# Recognising a greasy surface with charged edges: a minibinder for KdsC

A protein surface that mixes hydrocarbon with charge sets its partner a double problem. Nonpolar side chains must be covered by something of matching shape, while nearby charged groups must either find polar partners or keep their water. The site considered here lies on 3-deoxy-D-manno-octulosonate 8-phosphate phosphatase KdsC from Negativicoccus succinicivorans. It is mostly helical, and presents leucine, valine and aromatic side chains alongside arginine, lysine and glutamate.

Target sequence: MADIKKLKLLVFDVDGTLTPATIEIGNDGELAKSFSVRDGLAMALAPYAGLKIALLTGRSSKITQHRGEELKVAFCRQGVQNKVAELSQIIAEEGWSWEEIGYMGDDLNDLGVLARVGFAAAPADAALEVQDCADWIASRNGGDGAAREWIEMVLKAQGRWDELVQFYKNQSSEESV

The binder is a helical miniprotein of 72 residues that meets the target with its second and third helices.

Starting binder sequence: SEEAYEEFREEAEAILAEAEESGSGDFDEYLEEILDAFLDFEDRNDEEYEPAAAQLILEAWLRIEELEEAAQ

Computed backbone of the complex, before any changes:
């Protein structure tokens, strides 16, 4: 049984997970990616609650690089041919275990890593085989809040959402003796 | 720095005030402006005010979502 409370890193595929399942392609390659601002907000806030974020994708894109940099994700790995091998390196370097890793993906090329992580998640419009493999399926589609939904659920389950709210209440109290 | 945090706080509150006064508009744009302000604050801050800024952006985010639901 997957243990949400052990998760330290949430890893996301990009195309079809952080973006819709469509790709805009021109003569010179990919034209654009459409990211959800609400996913971005959740990904930017998660580190402050102790939950690290990674992007892990087989495709290489300057757009993905820019998004990962602006959100200051802990890891942004592109051009990855073997997602399990790449994630194994991160896990070893950080001293983590597979039980401490969550992964959200949407298509058949994610099945190997989804079978290995401690928590497998999928957006609502993921391939049926991915949905069958997932521990949890979002109610929202990829690129439309699925990542935000998962991050919020994990932080709430870990009690970290309440810690953010509690810190604010303490800071609003300026009484001291 | 305290100066960076105060600039972020003032910008976030101005965005919220605009969203509250309009009661409509493009709520994704308000959220994007708030996120951009937070990311800019992070670039200029020495970690001291980051927890306070994170809570402020969370409250602003939830408040804008409430306005969005009310407008539907």
């Amino acid at each position: 049984m997957a243990d949400i409370k052990k998760l330290k890193l949430l890893v996301f595929d990009v195309d079809g997970t952080l973006t819709p399942a469509t790709i805009e392609i021109g003569n010179d390659g990919e034209l654009a990616k459409s990211f959800s601002v609400r996913d971005g907000l959740a990904m930017a806030l998660a580190p402050y609650a102790g939950l690290k974020i990674a992007l892990l994708t087989g495709r290489s894109s300057k757009i993905t690089q820019h998004r990962g940099e602006e959100l200051k994700v802990a890891f942004c790995r592109q051009g990855v041919q073997n997602k399990v091998a790449e994630l194994s390196q991160i896990i070893a370097e950080e001293g983590w275990s597979w039980e401490e890793i969550g992964y959200m993906g949407d298509d058949l090329n994610d099945l190997g890593v989804l079978a290995r992580v401690g928590f497998a998640a999928a957006p609502a419009d993921a391939a049926l085989e991915v949905q069958d493999c997932a521990d949890w399926i979002a109610s929202r589609n990829g690129g439309d809040g699925a990542a935000r939904e998962w991050i919020e659920m994990v932080l709430k389950a870990q009690g970290r959402w309440d810690e953010l709210v509690q810190f604010y209440k303490n800071q609003s109290s300026e009484e001291s003796v | 720095s305290e100066e960076a945090y105060e600039e972020f706080r003032e910008e976030a509150e101005a965005i919220l005030a605009e969203a509250e006064e309009s009661g409509s508009g493009d709520f994704d744009e308000y959220l994007e402006e708030i996120l951009d302000a937070f990311l800019d604050f992070e670039d200029r801050n020495d970690e001291e005010y980051e927890p306070a800024a994170a809570q402020l952006i969370l409250e602003a985010w939830l408040r804008i979502e409430e306005l969005e639901e009310a407008a539907q």

All structures and effects on binding described here are computed, and none has been measured. Each design applies its replacements to the running best, initially the starting binder, and is compared with it. Replacements always refer to binder positions.

## 1. p.Gln55Tyr

The replacement p.Gln55Tyr, in the third helix, is predicted to diminish binding. In the starting binder, Gln55 lies against target Phe167 and Tyr168. Another aromatic ring might seem a natural companion for these, but the tyrosine design cannot be placed reliably on the target. The ring may be too bulky or rigid for the space, although there are no dependable new contacts to confirm this. Gln55 stays.

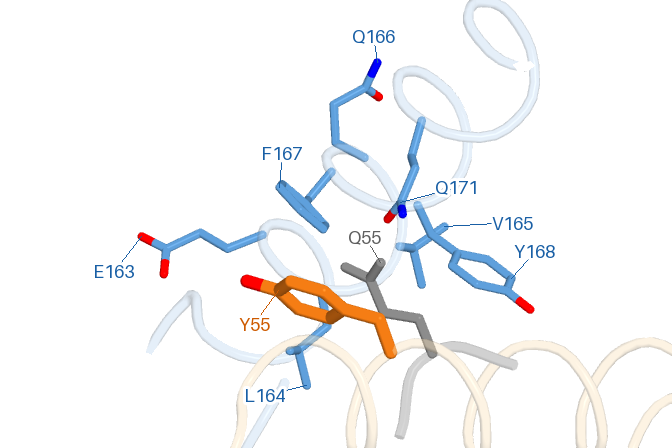
Binder p.Gln55Tyr near target Leu164, Phe167 and Tyr168, with the old side chain in gray, the new one in orange and target residues in blue. These views use one predicted model apiece and draw its polar contacts as dashes; some don't hold up in repeat predictions, and the text doesn't count them.

## 2. p.Glu59Ser

One helical turn further along, p.Glu59Ser comes out ahead in the prediction. Binder Glu59 rests against target Tyr168 and forms a hydrogen bond with it. Serine keeps the contact without the bond, and binder Leu58 now also reaches target Val165. A plausible reading is that a small, neutral side chain lets the helix settle against this nonpolar patch and avoids the cost of partly stripping water from a carboxylate. This design becomes the running best.

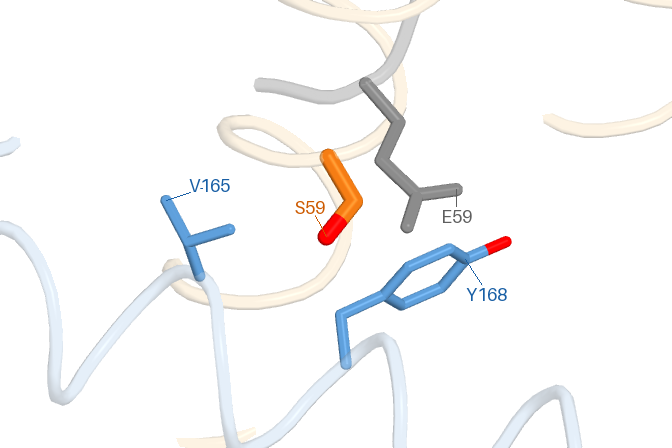
Binder p.Glu59Ser with target Val165 and Tyr168.

## 3. p.Glu65Arg

The charge reversal p.Glu65Arg is predicted to be severely damaging. From the third helix, binder Glu65 forms salt bridges with target Arg38 and Arg148. With arginine in its place, no trustworthy arrangement of the complex emerges. The likely cause is electrostatic, since the replacement removes an attraction and brings a positive charge to an already positive part of the target. Glu65 is retained.

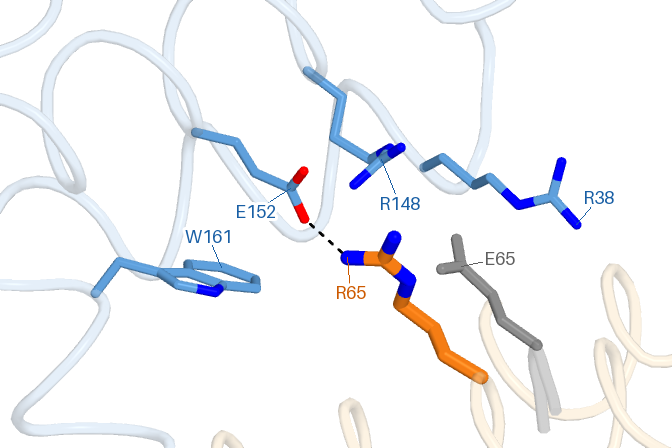
Binder p.Glu65Arg with target Arg38, Arg148, Glu152 and Trp161.

## 4. p.Asp43Glu

The design carrying p.Asp43Glu comes out far behind in the prediction. Binder Asp43, on the second helix, pairs with the charge of Lys72 in a target loop. Glutamate offers the same charge on a chain longer by one methylene, yet the binder's position becomes uncertain. The salt bridge may depend on exact reach, but the contacts do not explain so large a loss. The running best keeps Asp43.

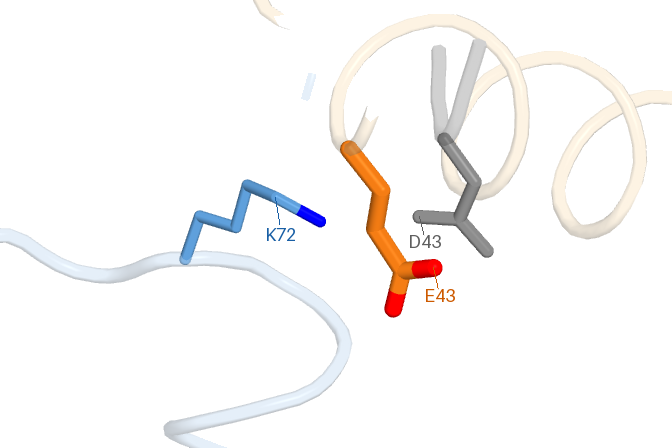
Binder p.Asp43Glu beside target Lys72.

## 5. p.Arg9Asp and p.Trp61Lys

Together, p.Arg9Asp and p.Trp61Lys are predicted to diminish binding sharply. Binder Arg9, in the first helix, has no lasting contact with the target. Binder Trp61, in the third, spreads across target Leu41, Ala42, Leu45, Arg148 and Trp161. The altered binder finds no convincing placement. Exchanging a broad indole ring for a narrow, charged chain near target Arg148 is the more obvious suspect, though the charge reversal at position 9 could also disturb the binder itself. Neither replacement is kept.

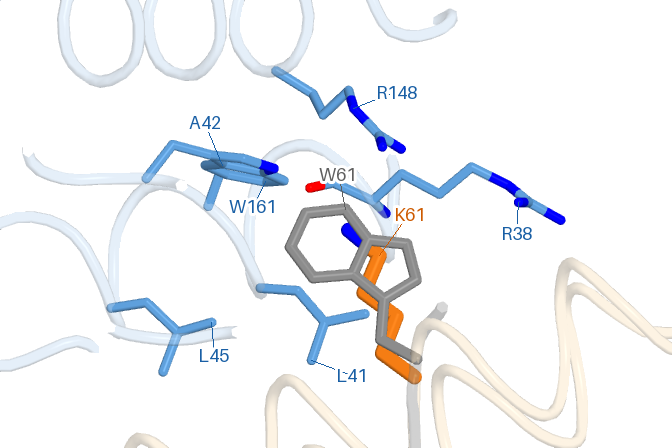
Binder p.Trp61Lys, overlaid on the earlier design's pose, with target Leu41, Ala42, Leu45, Arg148 and Trp161.

## 6. p.Leu35Ile and p.Glu42Gln

Combining p.Leu35Ile with p.Glu42Gln in the second helix is predicted to be highly damaging. Binder Leu35 covers target Val37, Gly40 and Leu41, while binder Glu42 hydrogen-bonds to target Tyr48 and lies against both it and Lys72. After the replacements, the model cannot say where the binder sits. Isoleucine moves a branch next to the backbone, and glutamine removes a negative charge beside a lysine. Either change could be responsible, and both are dropped.

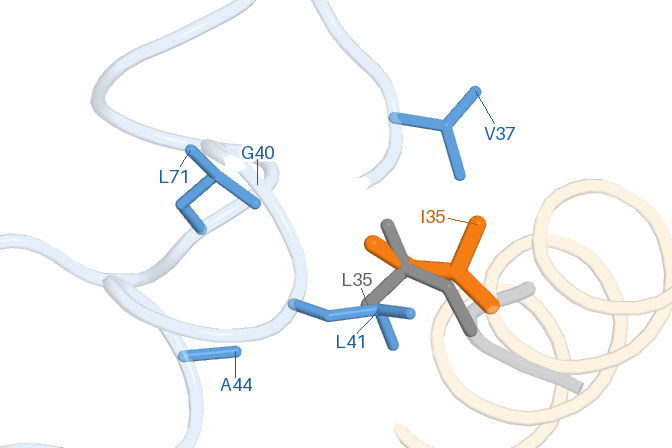
Binder p.Leu35Ile with target Val37, Gly40, Leu41, Ala44 and Leu71.

## 7. p.Leu56Val

With p.Leu56Val, the design comes out behind in the prediction. In the running best, Leu56 of the third helix touches target Tyr168, whereas the shorter valine makes no persistent contact with the target. Lost nonpolar coverage of the ring is a reasonable explanation, and valine's weaker preference for helices may add to it. Leu56 remains.

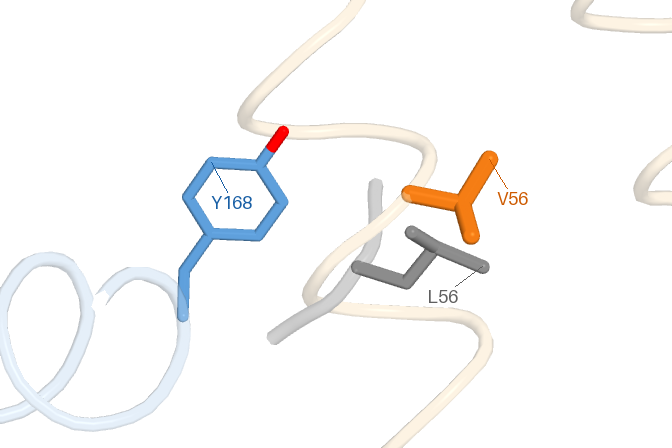
Binder p.Leu56Val beside target Tyr168.

## 8. p.Leu31Ile and p.Glu65Gln

The pair p.Leu31Ile and p.Glu65Gln is predicted to diminish binding. On the binder's second helix, Ile31 meets target Val37, Arg38 and Leu41, as leucine does. Binder Gln65, however, gives up the salt bridges to target Arg38 and Arg148 and only grazes Arg148, Glu152 and Trp161. Elsewhere, target Val37 exchanges binder Leu35 for Glu32 as a neighbour, and binder Leu62 reaches target Trp161. The missing charge pairing probably contributes, but its effect cannot be separated from that of the isoleucine. The running best is unchanged.

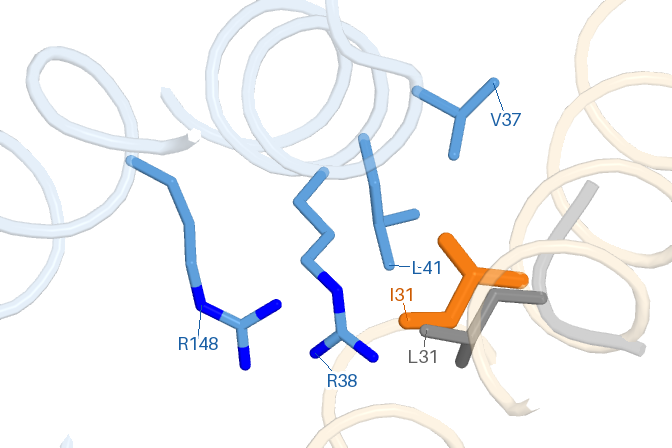
Binder p.Leu31Ile with target Val37, Arg38, Leu41 and Arg148.

## 9. p.Ile57Val

The replacement p.Ile57Val is predicted to boost binding greatly. Binder Ile57, in the third helix, contacts target Leu41 and Leu45. Valine, smaller by one carbon, retains only Leu45, while binder Trp61 gains a contact with target Arg38. This suggests that isoleucine slightly overfills the space, and that trimming it lets the neighbouring tryptophan sit more comfortably. The design, with Val57 and Ser59, becomes the running best.

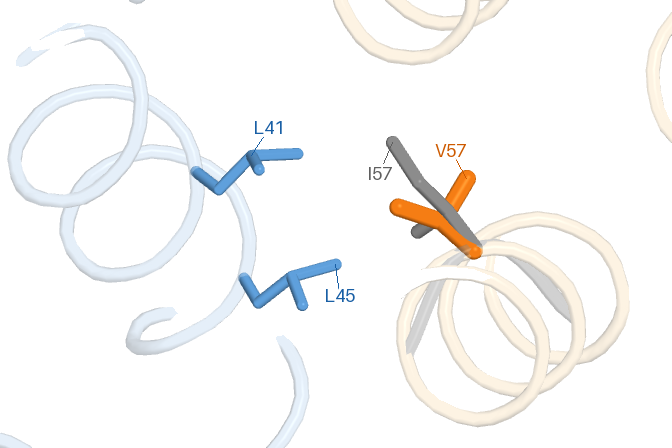
Binder p.Ile57Val with target Leu41 and Leu45.

## 10. p.Glu42Met

The p.Glu42Met design comes out far behind in the prediction. Methionine still lies against target Tyr48 and Lys72, and binder Glu32 gains contact with target Val37, but the hydrogen bond from position 42 to Tyr48 disappears. Filling this space is apparently insufficient. A carboxylate can accept a hydrogen bond from the tyrosine hydroxyl and complement the nearby lysine, and a thioether is a poor substitute in both roles. Glu42 stays.

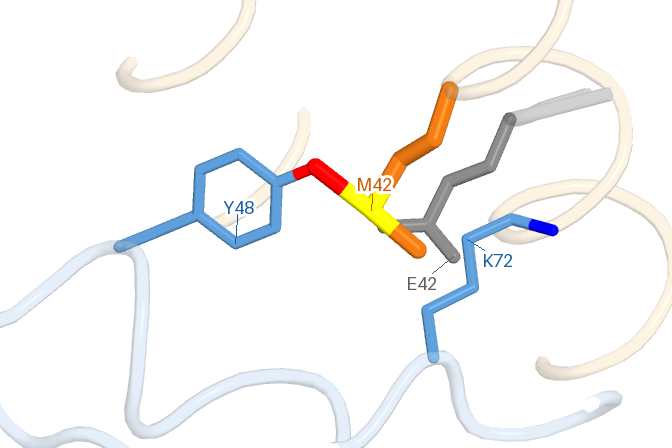
Binder p.Glu42Met with target Tyr48 and Lys72.

## 11. p.Glu32Lys and p.Leu35Met

The second-helix replacements p.Glu32Lys and p.Leu35Met are predicted to be strongly damaging as a pair. Locally, little seems amiss: binder Lys32 rests on target Val37, which glutamate only brushes, and binder Met35 keeps leucine's contacts with target Gly40 and Leu41. However, binder Asp28 and Leu31 both lose target Val37, and binder Leu39 loses target Leu71. The pattern suggests a change in how the helix is seated, without showing which replacement causes it. Neither is carried forward.

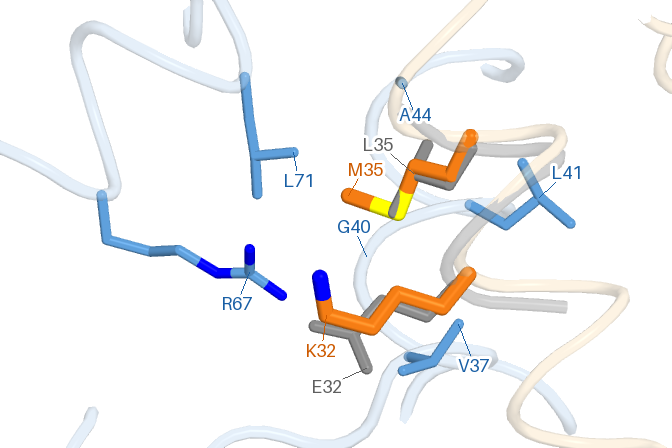
Binder p.Leu35Met and p.Glu32Lys with target Val37, Gly40, Leu41, Arg67 and Leu71.

## 12. p.Phe27Met and p.Leu58Asp

Introducing p.Phe27Met with p.Leu58Asp is predicted to diminish binding severely. Binder Phe27, in the second helix, has only a marginal contact with target Arg38. Binder Leu58, in the third, nestles among target Leu45, Trp161, Leu164 and Val165. No reliable complex is obtained for the new design. Burying aspartate among those nonpolar residues would be expected to carry a heavy desolvation cost, although losing the phenylalanine may matter too. Both replacements are discarded.

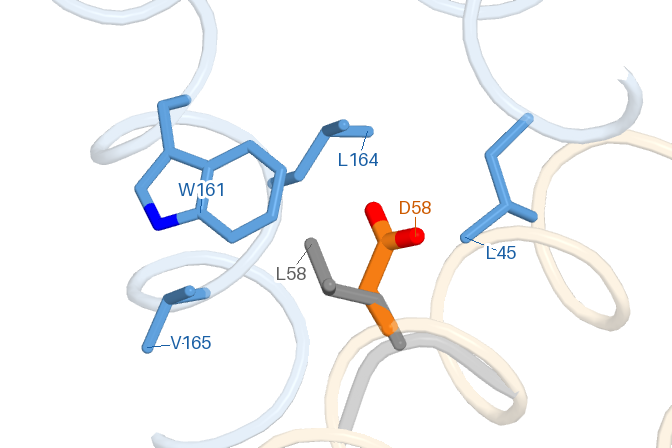
Binder p.Leu58Asp, overlaid on the earlier design's pose, with target Leu45, Trp161, Leu164 and Val165.

## 13. p.Leu35Met and p.Leu58Gly

The design combining p.Leu35Met and p.Leu58Gly comes out far behind in the prediction. Binder Met35 again meets target Gly40 and Leu41. Binder Gly58 loses target Trp161 and scarcely reaches Leu45, Leu164 and Val165, presumably leaving a cavity and a more flexible helix.

Binder Glu32 gains target Val37, but the losses seen in design 11 recur: binder Asp28 and Leu31 part from Val37, and binder Leu39 from target Leu71. This casts suspicion on the shared methionine, though neither design isolates it. The running best keeps both leucines.

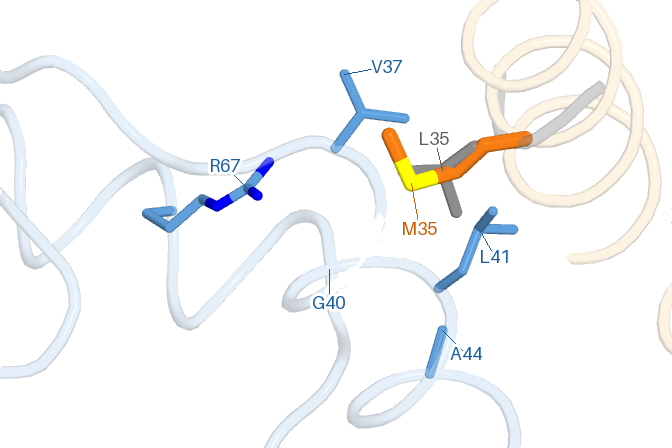
Binder p.Leu35Met with target Val37, Gly40, Leu41, Ala44 and Arg67.

## 14. p.Leu31Ile

On its own, p.Leu31Ile is predicted to be very damaging. Isoleucine keeps target Val37 and Arg38 but loses Leu41. Binder Val57 now touches that leucine, binder Glu32 meets target Val37, and binder Ser59 leaves target Tyr168. Branching next to the backbone appears to fit less well here, with effects across the interface. The same replacement keeps its contacts in design 8, where the predicted loss is smaller, but that design differs at positions 57 and 65 and is compared with an earlier running best. Leu31 is retained.

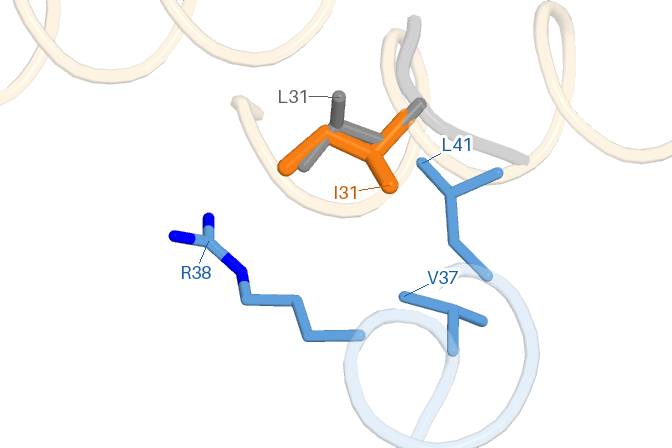
Binder p.Leu31Ile with target Val37, Arg38 and Leu41.

## 15. p.Pro51Tyr and p.Ala52Lys

Near the start of the third helix, p.Pro51Tyr with p.Ala52Lys is predicted to be advantageous. Binder Pro51 only skims target Tyr48, whereas Tyr51 lies against both Tyr48 and Leu164 of the target. Position 52 has no sustained target contact as either alanine or lysine. The added aromatic surface is the most visible explanation, but effects of either replacement on the helix cannot be excluded. Both enter the running best.

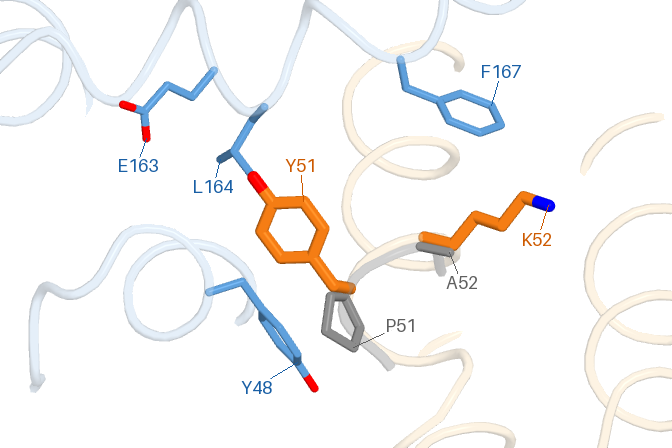
Binder p.Pro51Tyr and p.Ala52Lys with target Tyr48, Glu163, Leu164 and Phe167.

## 16. p.Asp28Glu

The replacement p.Asp28Glu is predicted to be tolerated, leaving binding essentially unchanged. Binder Asp28, in the second helix, contacts target Val37 and forms a salt bridge with Arg38. Glutamate makes only glancing contact with either, and binder Leu31 also loses Val37. New contacts may compensate: binder Glu32 with target Val37, binder Phe38 with target Ala44, and binder Trp61 with target Trp161. With no clear gain, the running best keeps Asp28.

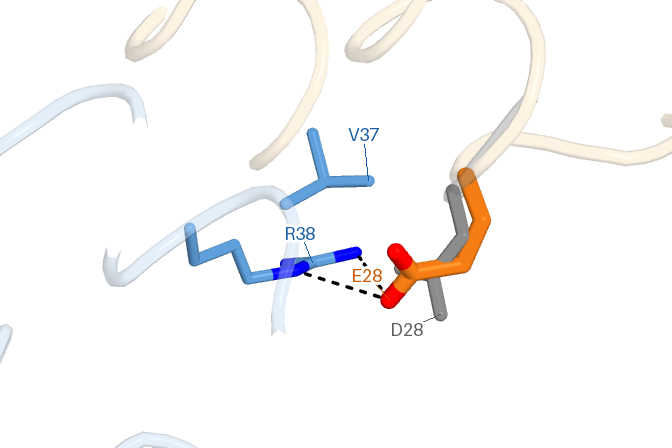
Binder p.Asp28Glu with target Val37 and Arg38.

## The resulting binder

Design 15 is the best overall. It carries p.Pro51Tyr, p.Ala52Lys, p.Ile57Val and p.Glu59Ser, comes out far ahead of the starting binder in the prediction, and has a confidently modelled interface.

Final binder sequence: SEEAYEEFREEAEAILAEAEESGSGDFDEYLEEILDAFLDFEDRNDEEYEYKAAQLVLSAWLRIEELEEAAQ

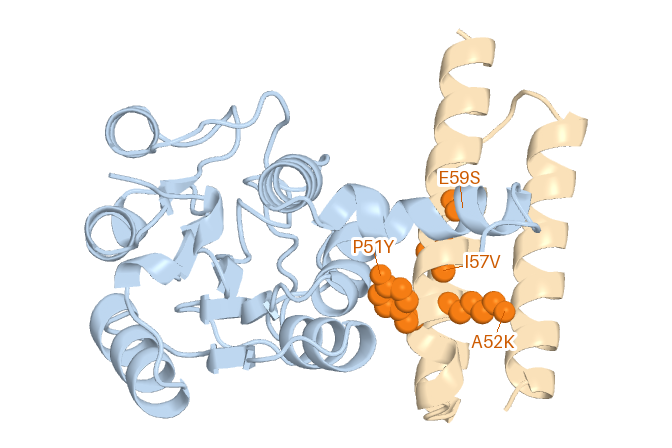
The whole final complex, with the target in pale blue, the binder in pale orange and side chains that differ from the start as orange spheres.

## What this surface asks of a binder

The predictions favor a closely fitted nonpolar centre. Binder Leu31 and Leu35 cover the region around target Leu41, binder Trp61 spans target Leu41 and Leu45, and binder Leu58 sits among target Leu45, Trp161, Leu164 and Val165. Leucine is preferred to isoleucine at position 31. Designs with isoleucine or methionine at 35, aspartate or glycine at 58, or lysine at 61 all fare much worse, although that evidence comes from paired replacements.

Around this centre, the predictions favor acidic side chains facing the target's positive charges: binder Glu65 against target Arg38 and Arg148, binder Glu42 against target Tyr48 and Lys72, and binder Asp43 against that same lysine. Removing or reversing the charge at 42 or 65 is best avoided. The importance of length depends on position, since glutamate is tolerated in place of aspartate at 28 but strongly disfavored at 43.

Along the binder's third helix, the preferred size also varies. The predictions favor the smaller valine at 57 and serine at 59, glutamine over tyrosine at 55, leucine over valine at 56, and a tyrosine at 51, introduced together with lysine at 52, that reaches target Tyr48 and Leu164.